Scientist: How does a small helical protein grip a surface where exposed aromatic and aliphatic side chains lie among charged ones? That is the problem posed by this site on ribosomal protein S18-alanine N-acetyltransferase from Cellulosilyticum.

The target sequence is MAIVRTMTKADIEAVYDLECRSFSVPWSLDSLKKEIENKLAYYVVVEEDGAVAGYGGLWGVLGEGEVINIAVAIDYRGKGYGQLIMESLLDYSKEQGFERITLEVRYSNEVAKKLYIKNGFHQIAVRKNYYQKPTEDAIIMAYEVSK

The starting minibinder, our first baseline, is LRKEIAEMLAKMDNGERIELMIELTEIVEEMMEANKGGDPELQKEIDAAKAFTLLVLSEYKYVKANVGN

Here is the predicted structure of the unmutated complex.
Amino acid sequence: MAIVRTMTKADIEAVYDLECRSFSVPWSLDSLKKEIENKLAYYVVVEEDGAVAGYGGLWGVLGEGEVINIAVAIDYRGKGYGQLIMESLLDYSKEQGFERITLEVRYSNEVAKKLYIKNGFHQIAVRKNYYQKPTEDAIIMAYEVSK
Amino acid sequence: LRKEIAEMLAKMDNGERIELMIELTEIVEEMMEANKGGDPELQKEIDAAKAFTLLVLSEYKYVKANVGN
């Protein structure tokens, strides 16, 4: 049985491990500790049987939500946990009265793009050579909260 | 301008980046509070300050994805 809950300091080691496995340039432990204390940020974890299976978060800035990360551990993929994280971020954004939510995704990441489209995100731009290791364009996607 | 912002952010740790974003956000919020009367010239300044703040946030996300710290 899985639950989605607010990330706490107790989650940092597990989230750091996920970060290192999920991104080419992960946050350091120190940066992650500071991020969890960031008053602009909202972070959640998906917990399955006491284990952190995934996490995600956004910053709220001047009525705009900016997704910072969404990651699901390889062993837990295909269970709808990315969807649970996304739903939590969208619910929070509605509660906060944000106008829209924006994210970036690698051009080649079809799995993530499908998740975002399913949740009502649409492409608004391309940013050339945004990602490194390897170099790749980003698709910029937005969700209009008050639609 | 994006490259210059990204280079500035790359020299900061995450705590410094967070403090910058909080400060920029608070400045814009103070300007918005001061403009409850809806002065169109002040509103232009608010819109520009908001656009700049969101540009810095965009470059923060770029730096996080590619530079780290």
């Amino acid at each position: 049985m899985a639950i989605v809950r607010t990330m706490t300091k107790a989650d940092i080691e597990a989230v750091y491990d996920l970060e290192c496995r999920s991104f080419s340039v992960p946050w350091s432990l120190d940066s992650l500790k500071k991020e969890i204390e960031n008053k602009l940020a909202y972070y959640v974890v998906v917990e399955e049987d006491g284990a952190v299976a995934g996490y995600g978060g956004l910053w709220g800035v001047l009525g705009e939500g900016e997704v910072i990360n969404i990651a699901v551990a390889i062993d837990y993929r295909g269970k709808g946990y990315g969807q649970l994280i996304m739903e939590s971020l969208l619910d929070y954004s509605k509660e906060q009265g944000f106008e829209r939510i924006t994210l970036e995704v690698r051009y080649s990441n079809e799995v993530a793009k499908k998740l975002y489209i399913k949740n009502g995100f649409h492409q608004i731009a391309v940013r050339k050579n945004y990602y490194q290791k390897p170099t790749e364009d980003a698709i910029i996607m937005a969700y209009e909260v008050s639609k | 301008l994006r490259k210059e912002i990204a280079e500035m952010l790359a020299k900061m740790d995450n705590g410094e980046r967070i403090e910058l974003m909080i400060e920029l956000t608070e400045i814009v919020e103070e300007m918005m509070e001061a403009n409850k009367g809806g002065d169109p010239e002040l509103q232009k300044e608010i819109d520009a300050a908001k656009a700049f703040t969101l540009l810095v946030l965009s470059e923060y996300k770029y730096v996080k994805a590619n530079v780290g710290n």

Colleague: The structures are models, and every effect on binding is computed from them rather than measured.

Scientist: Is mutating the binder's methionine 21 to proline predicted to sacrifice binding strength?

Colleague: Yes, a great deal. Pro21 still meets the target's Trp59, as methionine does, but neighboring contacts rearrange and the binder's Asn14 loses a hydrogen bond. Proline lacks a backbone NH, so it probably distorts the second helix.

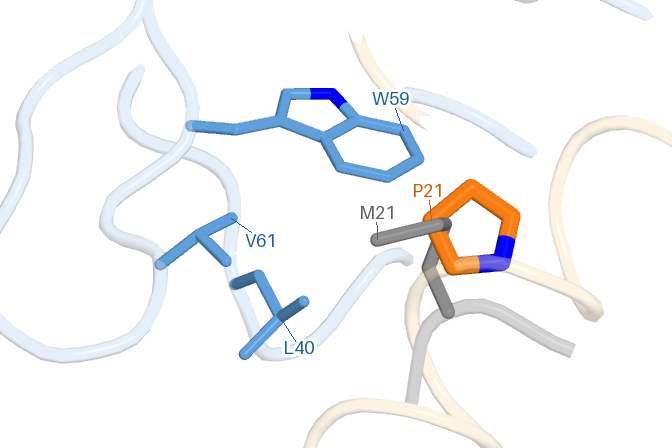
Methionine 21 to proline near Leu40, Trp59 and Val61, with the old side chain gray, the new one orange and target residues blue. Throughout, dashed lines are the polar contacts of just the one model drawn; the text counts only contacts that most of the models share.

Scientist: Describe the change in predicted affinity from leucine 42 to phenylalanine.

Colleague: It holds about steady. Neither side chain at this third-helix position makes lasting contact with the target. The baseline keeps leucine.

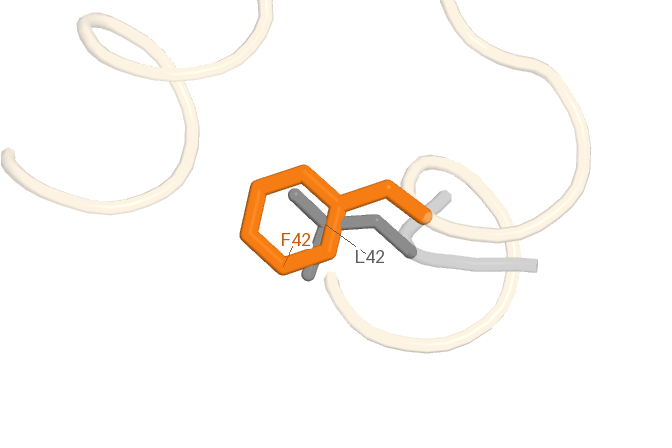
Leucine 42 to phenylalanine, with no target residue close enough to draw.

Scientist: Does lysine 64 to glutamate weaken or strengthen predicted binding?

Colleague: It weakens it. In the third helix, Lys64 forms a salt bridge with the target's Glu19, lies against its Trp27 and Ile68, and hydrogen-bonds to its Asn69. Glutamate merely grazes Ile68. Reversing the charge plausibly undoes these contacts, and hydrogen bonds elsewhere disappear too.

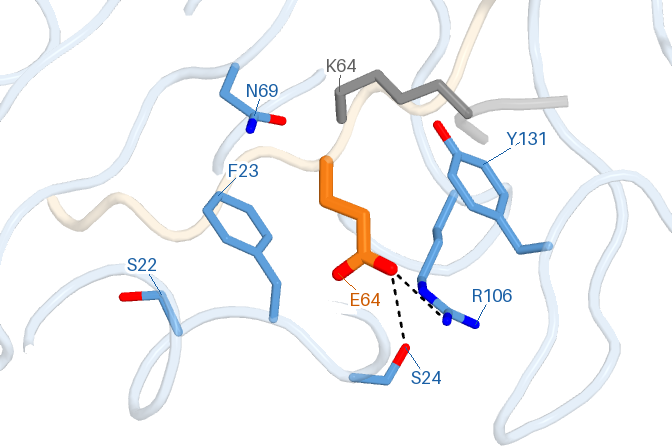
Lysine 64 to glutamate, with the old binder overlaid on the new pose, near the target's Phe23, Asn69, Arg106 and Tyr131.

Scientist: Does isoleucine 18 to asparagine sacrifice strength in the model?

Colleague: Yes. From the second helix, Ile18 nestles against the target's Lys34, Asn38 and Trp59. Asparagine loses Lys34, and a polar amide is probably a poorer partner for the tryptophan ring.

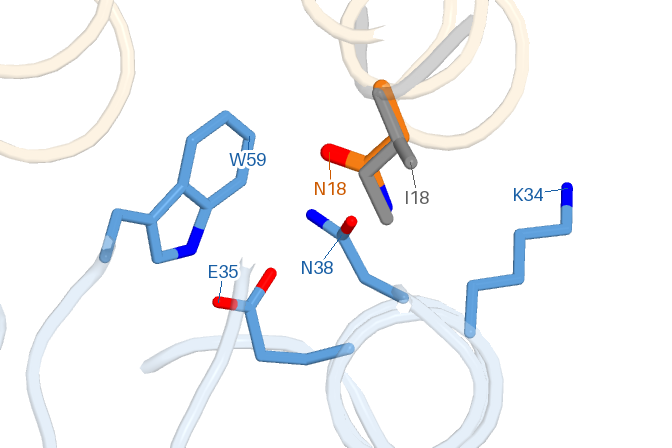
Isoleucine 18 to asparagine, near the target's Lys34, Glu35, Asn38 and Trp59.

Scientist: How does predicted affinity respond to isoleucine 22 to tryptophan, tyrosine 62 to valine and lysine 64 to arginine together?

Colleague: It falls. Trp22 preserves the second helix's contacts with the target's Lys39 and Leu40. In the third helix, Val62 still touches the target's Tyr130 but gives up a backbone hydrogen bond to it and contact with Arg127. Arg64 retains the salt bridge, while its hydrogen bond moves from the target's Asn69 to Tyr55. No single mutation can be blamed.

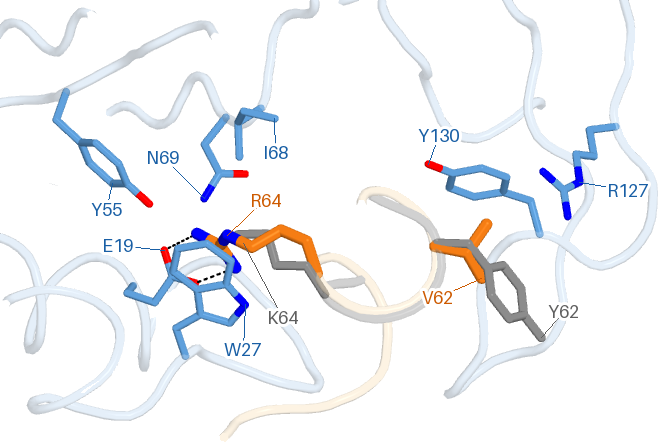
Lysine 64 to arginine and tyrosine 62 to valine, near the target's Glu19, Trp27, Tyr55, Arg127 and Tyr130.

Scientist: Is alanine 65 to glutamate expected to weaken or strengthen binding?

Colleague: To strengthen it, and this mutant becomes the baseline. Near the end of the third helix, alanine touches only the target's Tyr131, whereas glutamate reaches Tyr130 too. No salt bridge appears, so the extra reach may be what helps. The binder's Met21 also picks up the target's Leu40 and Val61.

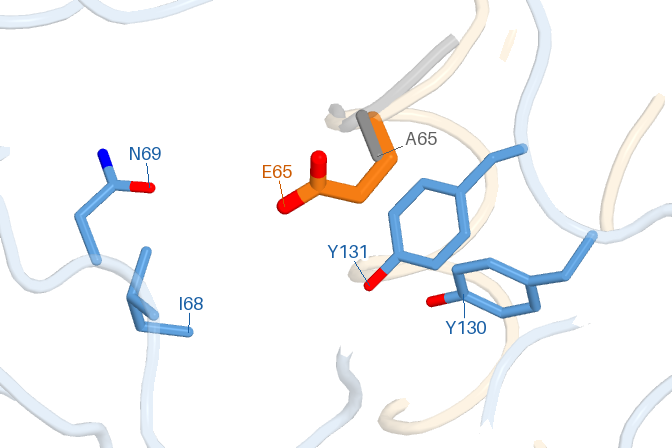
Alanine 65 to glutamate, near the target's Ile68, Asn69, Tyr130 and Tyr131.

Scientist: Does asparagine 14 to glutamine cost any predicted strength?

Colleague: No, strength improves, and Gln14 joins the baseline. In the second helix, asparagine touches the target's Trp27 and Ser31 and hydrogen-bonds to the Ser31 backbone. Glutamine still touches both, adds Lys34 and hydrogen-bonds to Glu35 instead. One extra methylene seems to bring that carboxylate within reach.

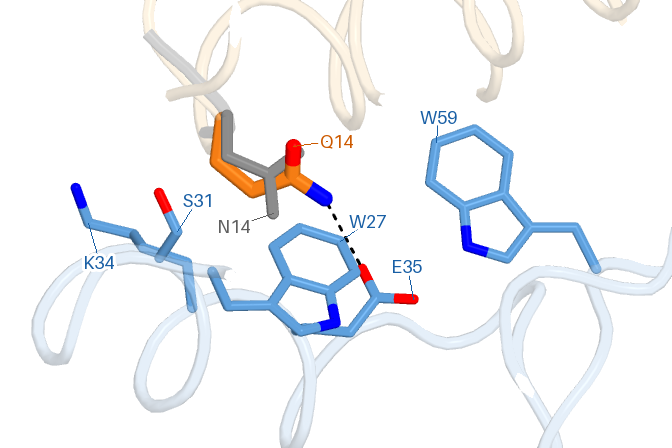
Asparagine 14 to glutamine, near the target's Trp27, Ser31, Lys34 and Glu35.

Scientist: What happens to predicted affinity with tyrosine 62 to glutamate?

Colleague: It falls sharply. Tyr62 rests against the target's Tyr130 and makes a backbone hydrogen bond to it. Glutamate holds no lasting contact, the binder shifts, and its Glu65 and Asn66 also lose Tyr130. The aromatic ring probably helps seat this whole stretch.

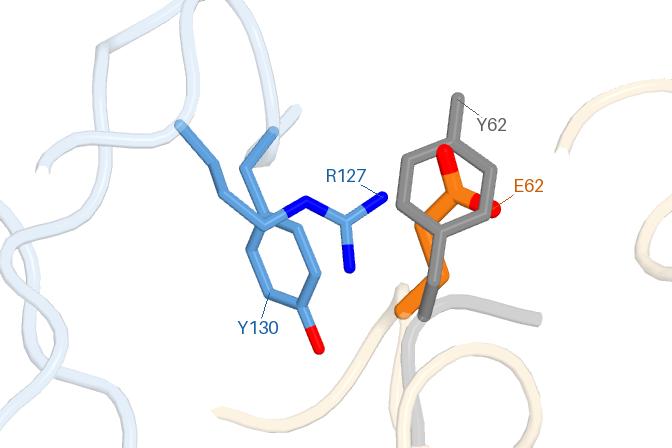
Tyrosine 62 to glutamate, near the target's Arg127 and Tyr130.

Scientist: Does isoleucine 18 to alanine weaken or strengthen modelled binding?

Colleague: It weakens it greatly. Alanine keeps the target's Trp59 but loses Lys34 and Asn38, and the binder changes position. Taken with the asparagine mutant, this suggests that the spot needs nonpolar bulk.

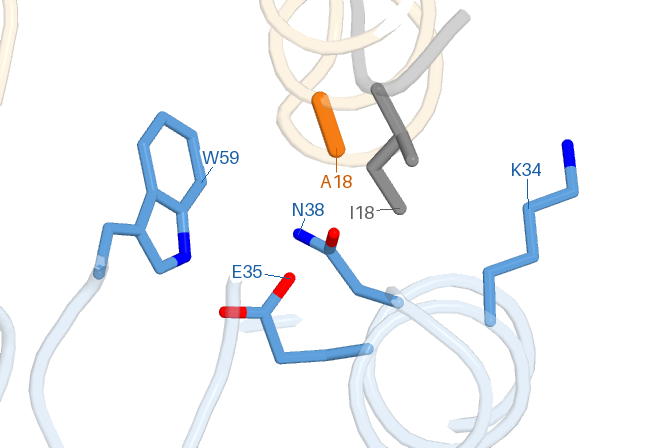
Isoleucine 18 to alanine, near the target's Lys34, Glu35, Asn38 and Trp59.

Scientist: Do methionine 21 to tryptophan, lysine 50 to phenylalanine and glycine 68 to asparagine together sacrifice predicted strength?

Colleague: Yes, heavily. Each keeps its predecessor's partners on the target: Trp21 meets Leu40, Trp59 and Val61, Phe50 in the third helix meets Leu62, and Asn68 in the tail brushes Val25. The tail even gains hydrogen bonds, so the contacts don't explain the loss.

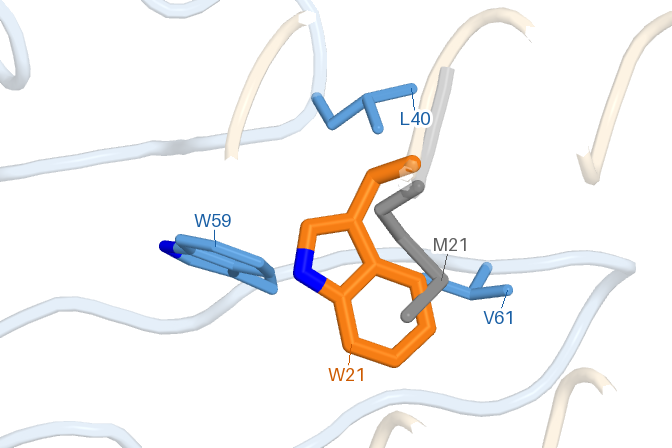
Methionine 21 to tryptophan, near the target's Leu40, Trp59 and Val61.

Scientist: Describe the predicted effect of combining glycine 15 to asparagine, lysine 64 to glutamine and asparagine 69 to arginine.

Colleague: Affinity falls. Asn15 makes fuller contact with the target's Lys34, but the binder's neighboring Gln14 loses Lys34 and Glu35. Gln64 exchanges lysine's contacts for a hydrogen bond to the target's Ile68 backbone. Arg69, ending the tail, leans on the target's Trp27 and gives up hydrogen bonds to Ser28 and Ser31. Any of these could contribute.

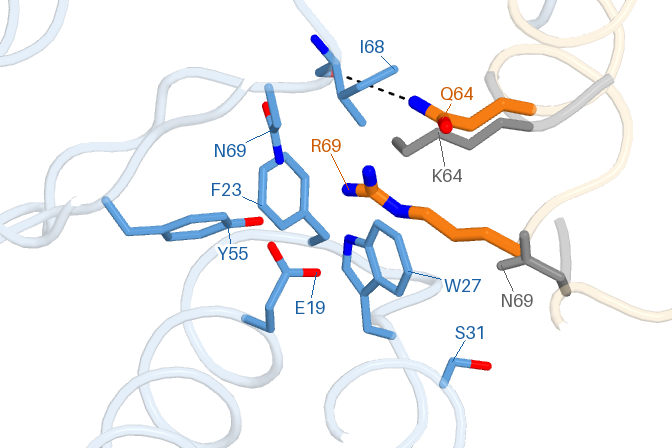
Asparagine 69 to arginine and lysine 64 to glutamine, near the target's Trp27, Ser31, Ile68 and Asn69.

Scientist: Do lysine 61 to arginine, glutamate 65 to tryptophan and asparagine 69 to leucine jointly weaken or strengthen predicted binding?

Colleague: They weaken it considerably. Arg61 keeps the third helix's salt bridges to the target's Glu66 and Glu104, and Trp65 adds the target's Phe23 to the two tyrosines. Leu69 touches the target's Ser31 but loses the tail's hydrogen bonds. That loss or crowding may matter, though the effects can't be separated.

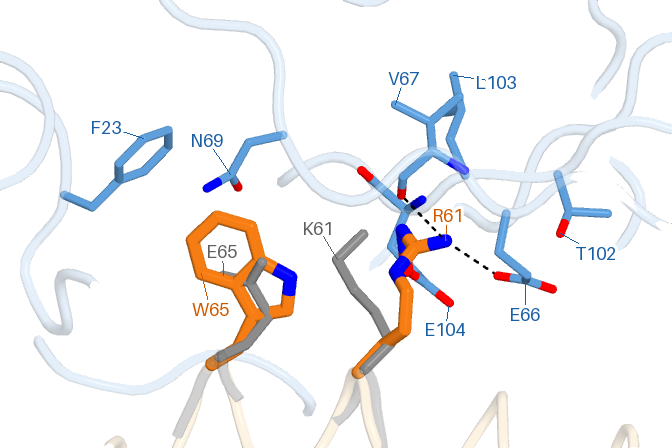
Lysine 61 to arginine and glutamate 65 to tryptophan, near the target's Phe23, Glu66, Val67 and Glu104.

Scientist: Is predicted strength sacrificed by leucine 1 to methionine, threonine 25 to valine and threonine 53 to serine?

Colleague: No, it improves, and all three enter the baseline. Position 1 has no lasting target contact either way. Val25, in the second helix, keeps threonine's contact with the target's Leu62, while Ser53, in the third, now only skims it. Replacing a hydroxyl with a methyl at 25 may suit that leucine, but no mutant tests it alone.

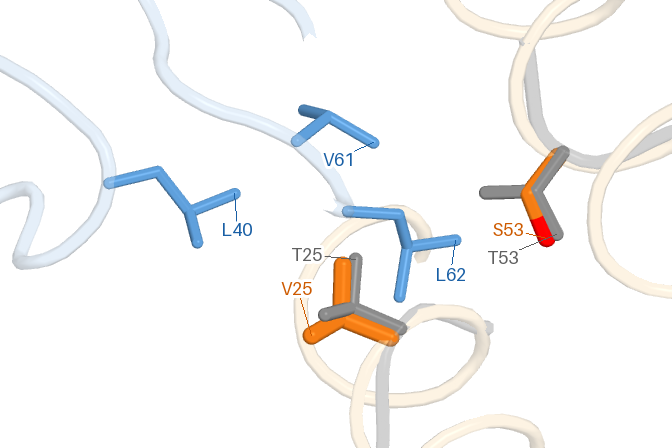
Threonine 25 to valine and threonine 53 to serine, near the target's Leu40, Val61 and Leu62.

Scientist: What does returning glutamine 14 to asparagine do to predicted affinity?

Colleague: It lowers it. The shorter amide goes back to the target's Ser31 backbone and loses Glu35 and Trp27, supporting the idea that reach matters here.

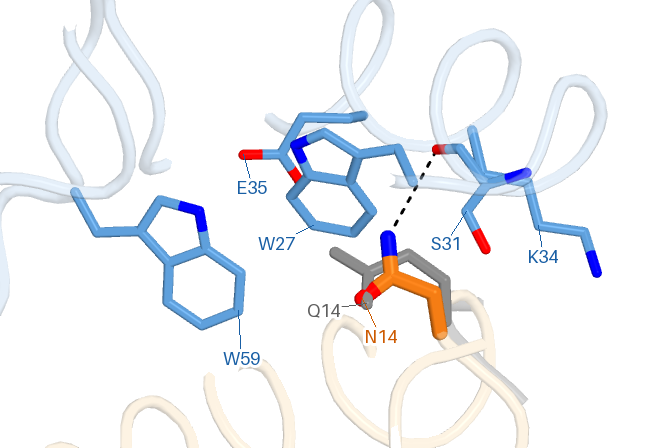
Glutamine 14 to asparagine, near the target's Trp27, Ser31, Lys34 and Glu35.

Scientist: Does asparagine 66 to aspartate weaken or strengthen computed binding?

Colleague: It weakens it severely. At the end of the third helix, Asn66 touches the target's Gln132 and hydrogen-bonds to the backbone there and at Tyr130. Aspartate keeps none of this. It is similar in shape, but its side chain cannot donate hydrogen bonds to backbone carbonyls, which is the likely cause.

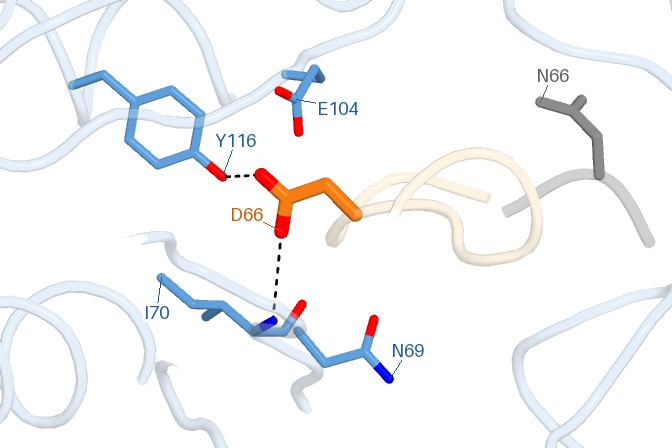
Asparagine 66 to aspartate, with the old binder overlaid on the new pose, near the target's Asn69, Ile70, Glu104 and Tyr116.

Scientist: Is glutamine 14 to glutamate expected to sacrifice strength?

Colleague: Yes. Glutamate still touches the target's Ser31 but loses Trp27, and a negative charge now sits by Glu35 in place of the hydrogen bond. Length apparently helps only with a suitable end group.

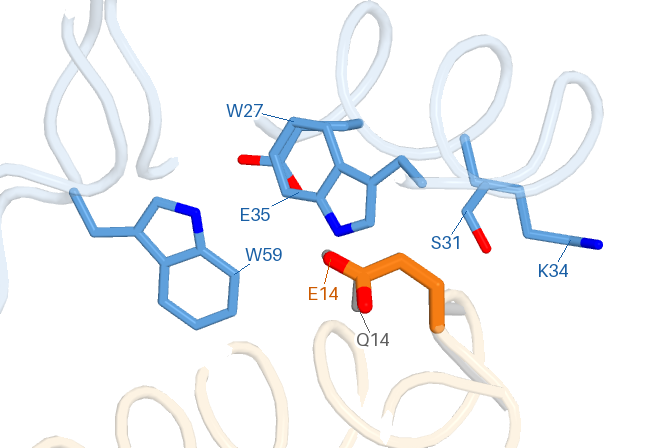
Glutamine 14 to glutamate, near the target's Trp27, Ser31, Lys34 and Glu35.

Scientist: Describe the change in predicted affinity from serine 58 to alanine.

Colleague: It stays roughly level. Both side chains only graze the target's Arg127 from the third helix, so the hydroxyl seems to contribute little. Serine stays.

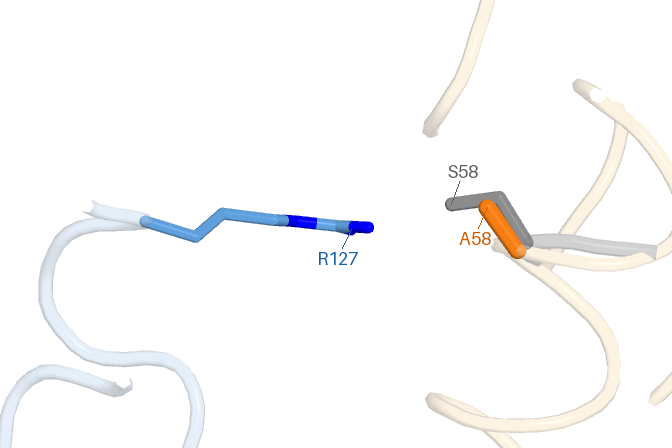
Serine 58 to alanine, near the target's Arg127.

Scientist: Do isoleucine 18 to glutamine, valine 28 to glutamine and glutamate 65 to leucine together weaken or strengthen predicted binding?

Colleague: They weaken it greatly. Gln18 keeps isoleucine's partners and adds a hydrogen bond to the target's Glu35. Gln28, in the second helix, still meets the target's Leu62, while Leu65 keeps Tyr130 but loses Tyr131. Placing amides against nonpolar surfaces may be costly, although no mutation is isolated.

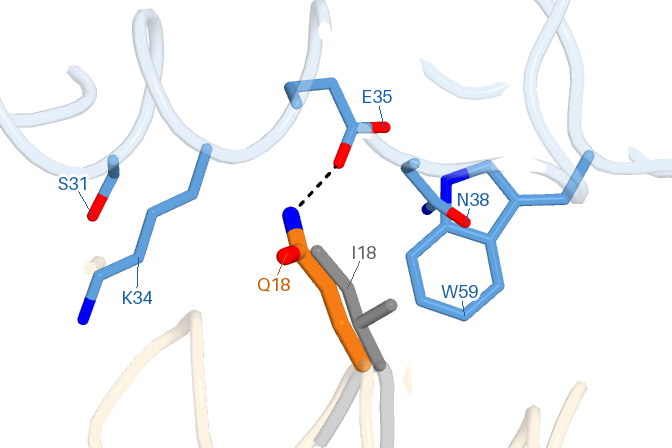
Isoleucine 18 to glutamine, near the target's Lys34, Glu35, Asn38 and Trp59.

Scientist: Which design comes out best overall?

Colleague: The baseline carrying Met1, Gln14, Val25, Ser53 and Glu65. It is predicted to bind far better than the start, and its interface is modelled with confidence.

Its sequence is MRKEIAEMLAKMDQGERIELMIELVEIVEEMMEANKGGDPELQKEIDAAKAFSLLVLSEYKYVKENVGN

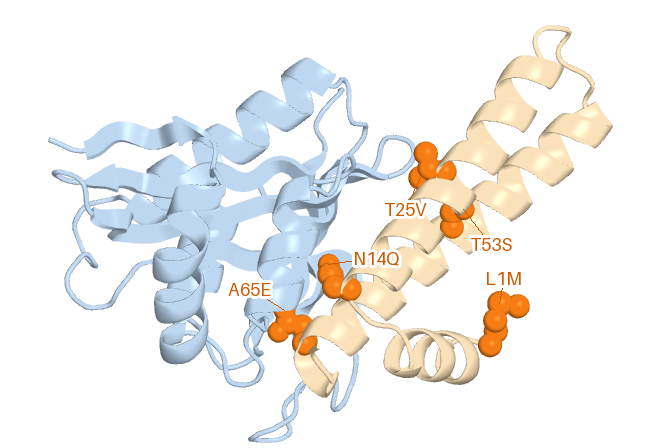
The final complex, with the target pale blue, the binder pale orange and side chains that differ from the start as orange spheres.

Scientist: What does this target want from a binder?

Colleague: The predictions favor a nonpolar center, with the binder's Ile18, Met21, Ile22, Val25, Val28, Leu54, Leu57 and Tyr60 covering the target's Leu40, Trp59, Val61 and Leu62. Around it, they favor a long, neutral hydrogen-bond donor at binder position 14, an aromatic ring at 62, lysine at 64, glutamate at 65 and asparagine at 66. The best design also retains salt bridges from its Glu26, Glu59 and Lys61, and hydrogen bonds from its Asn69, though none of these positions is tested alone.

The predictions disfavor proline at 21, small or polar residues at 18, and acidic residues at 14, 62, 64 or 66. They also caution against trusting extra contacts, since several mutants gain new ones and still fare worse.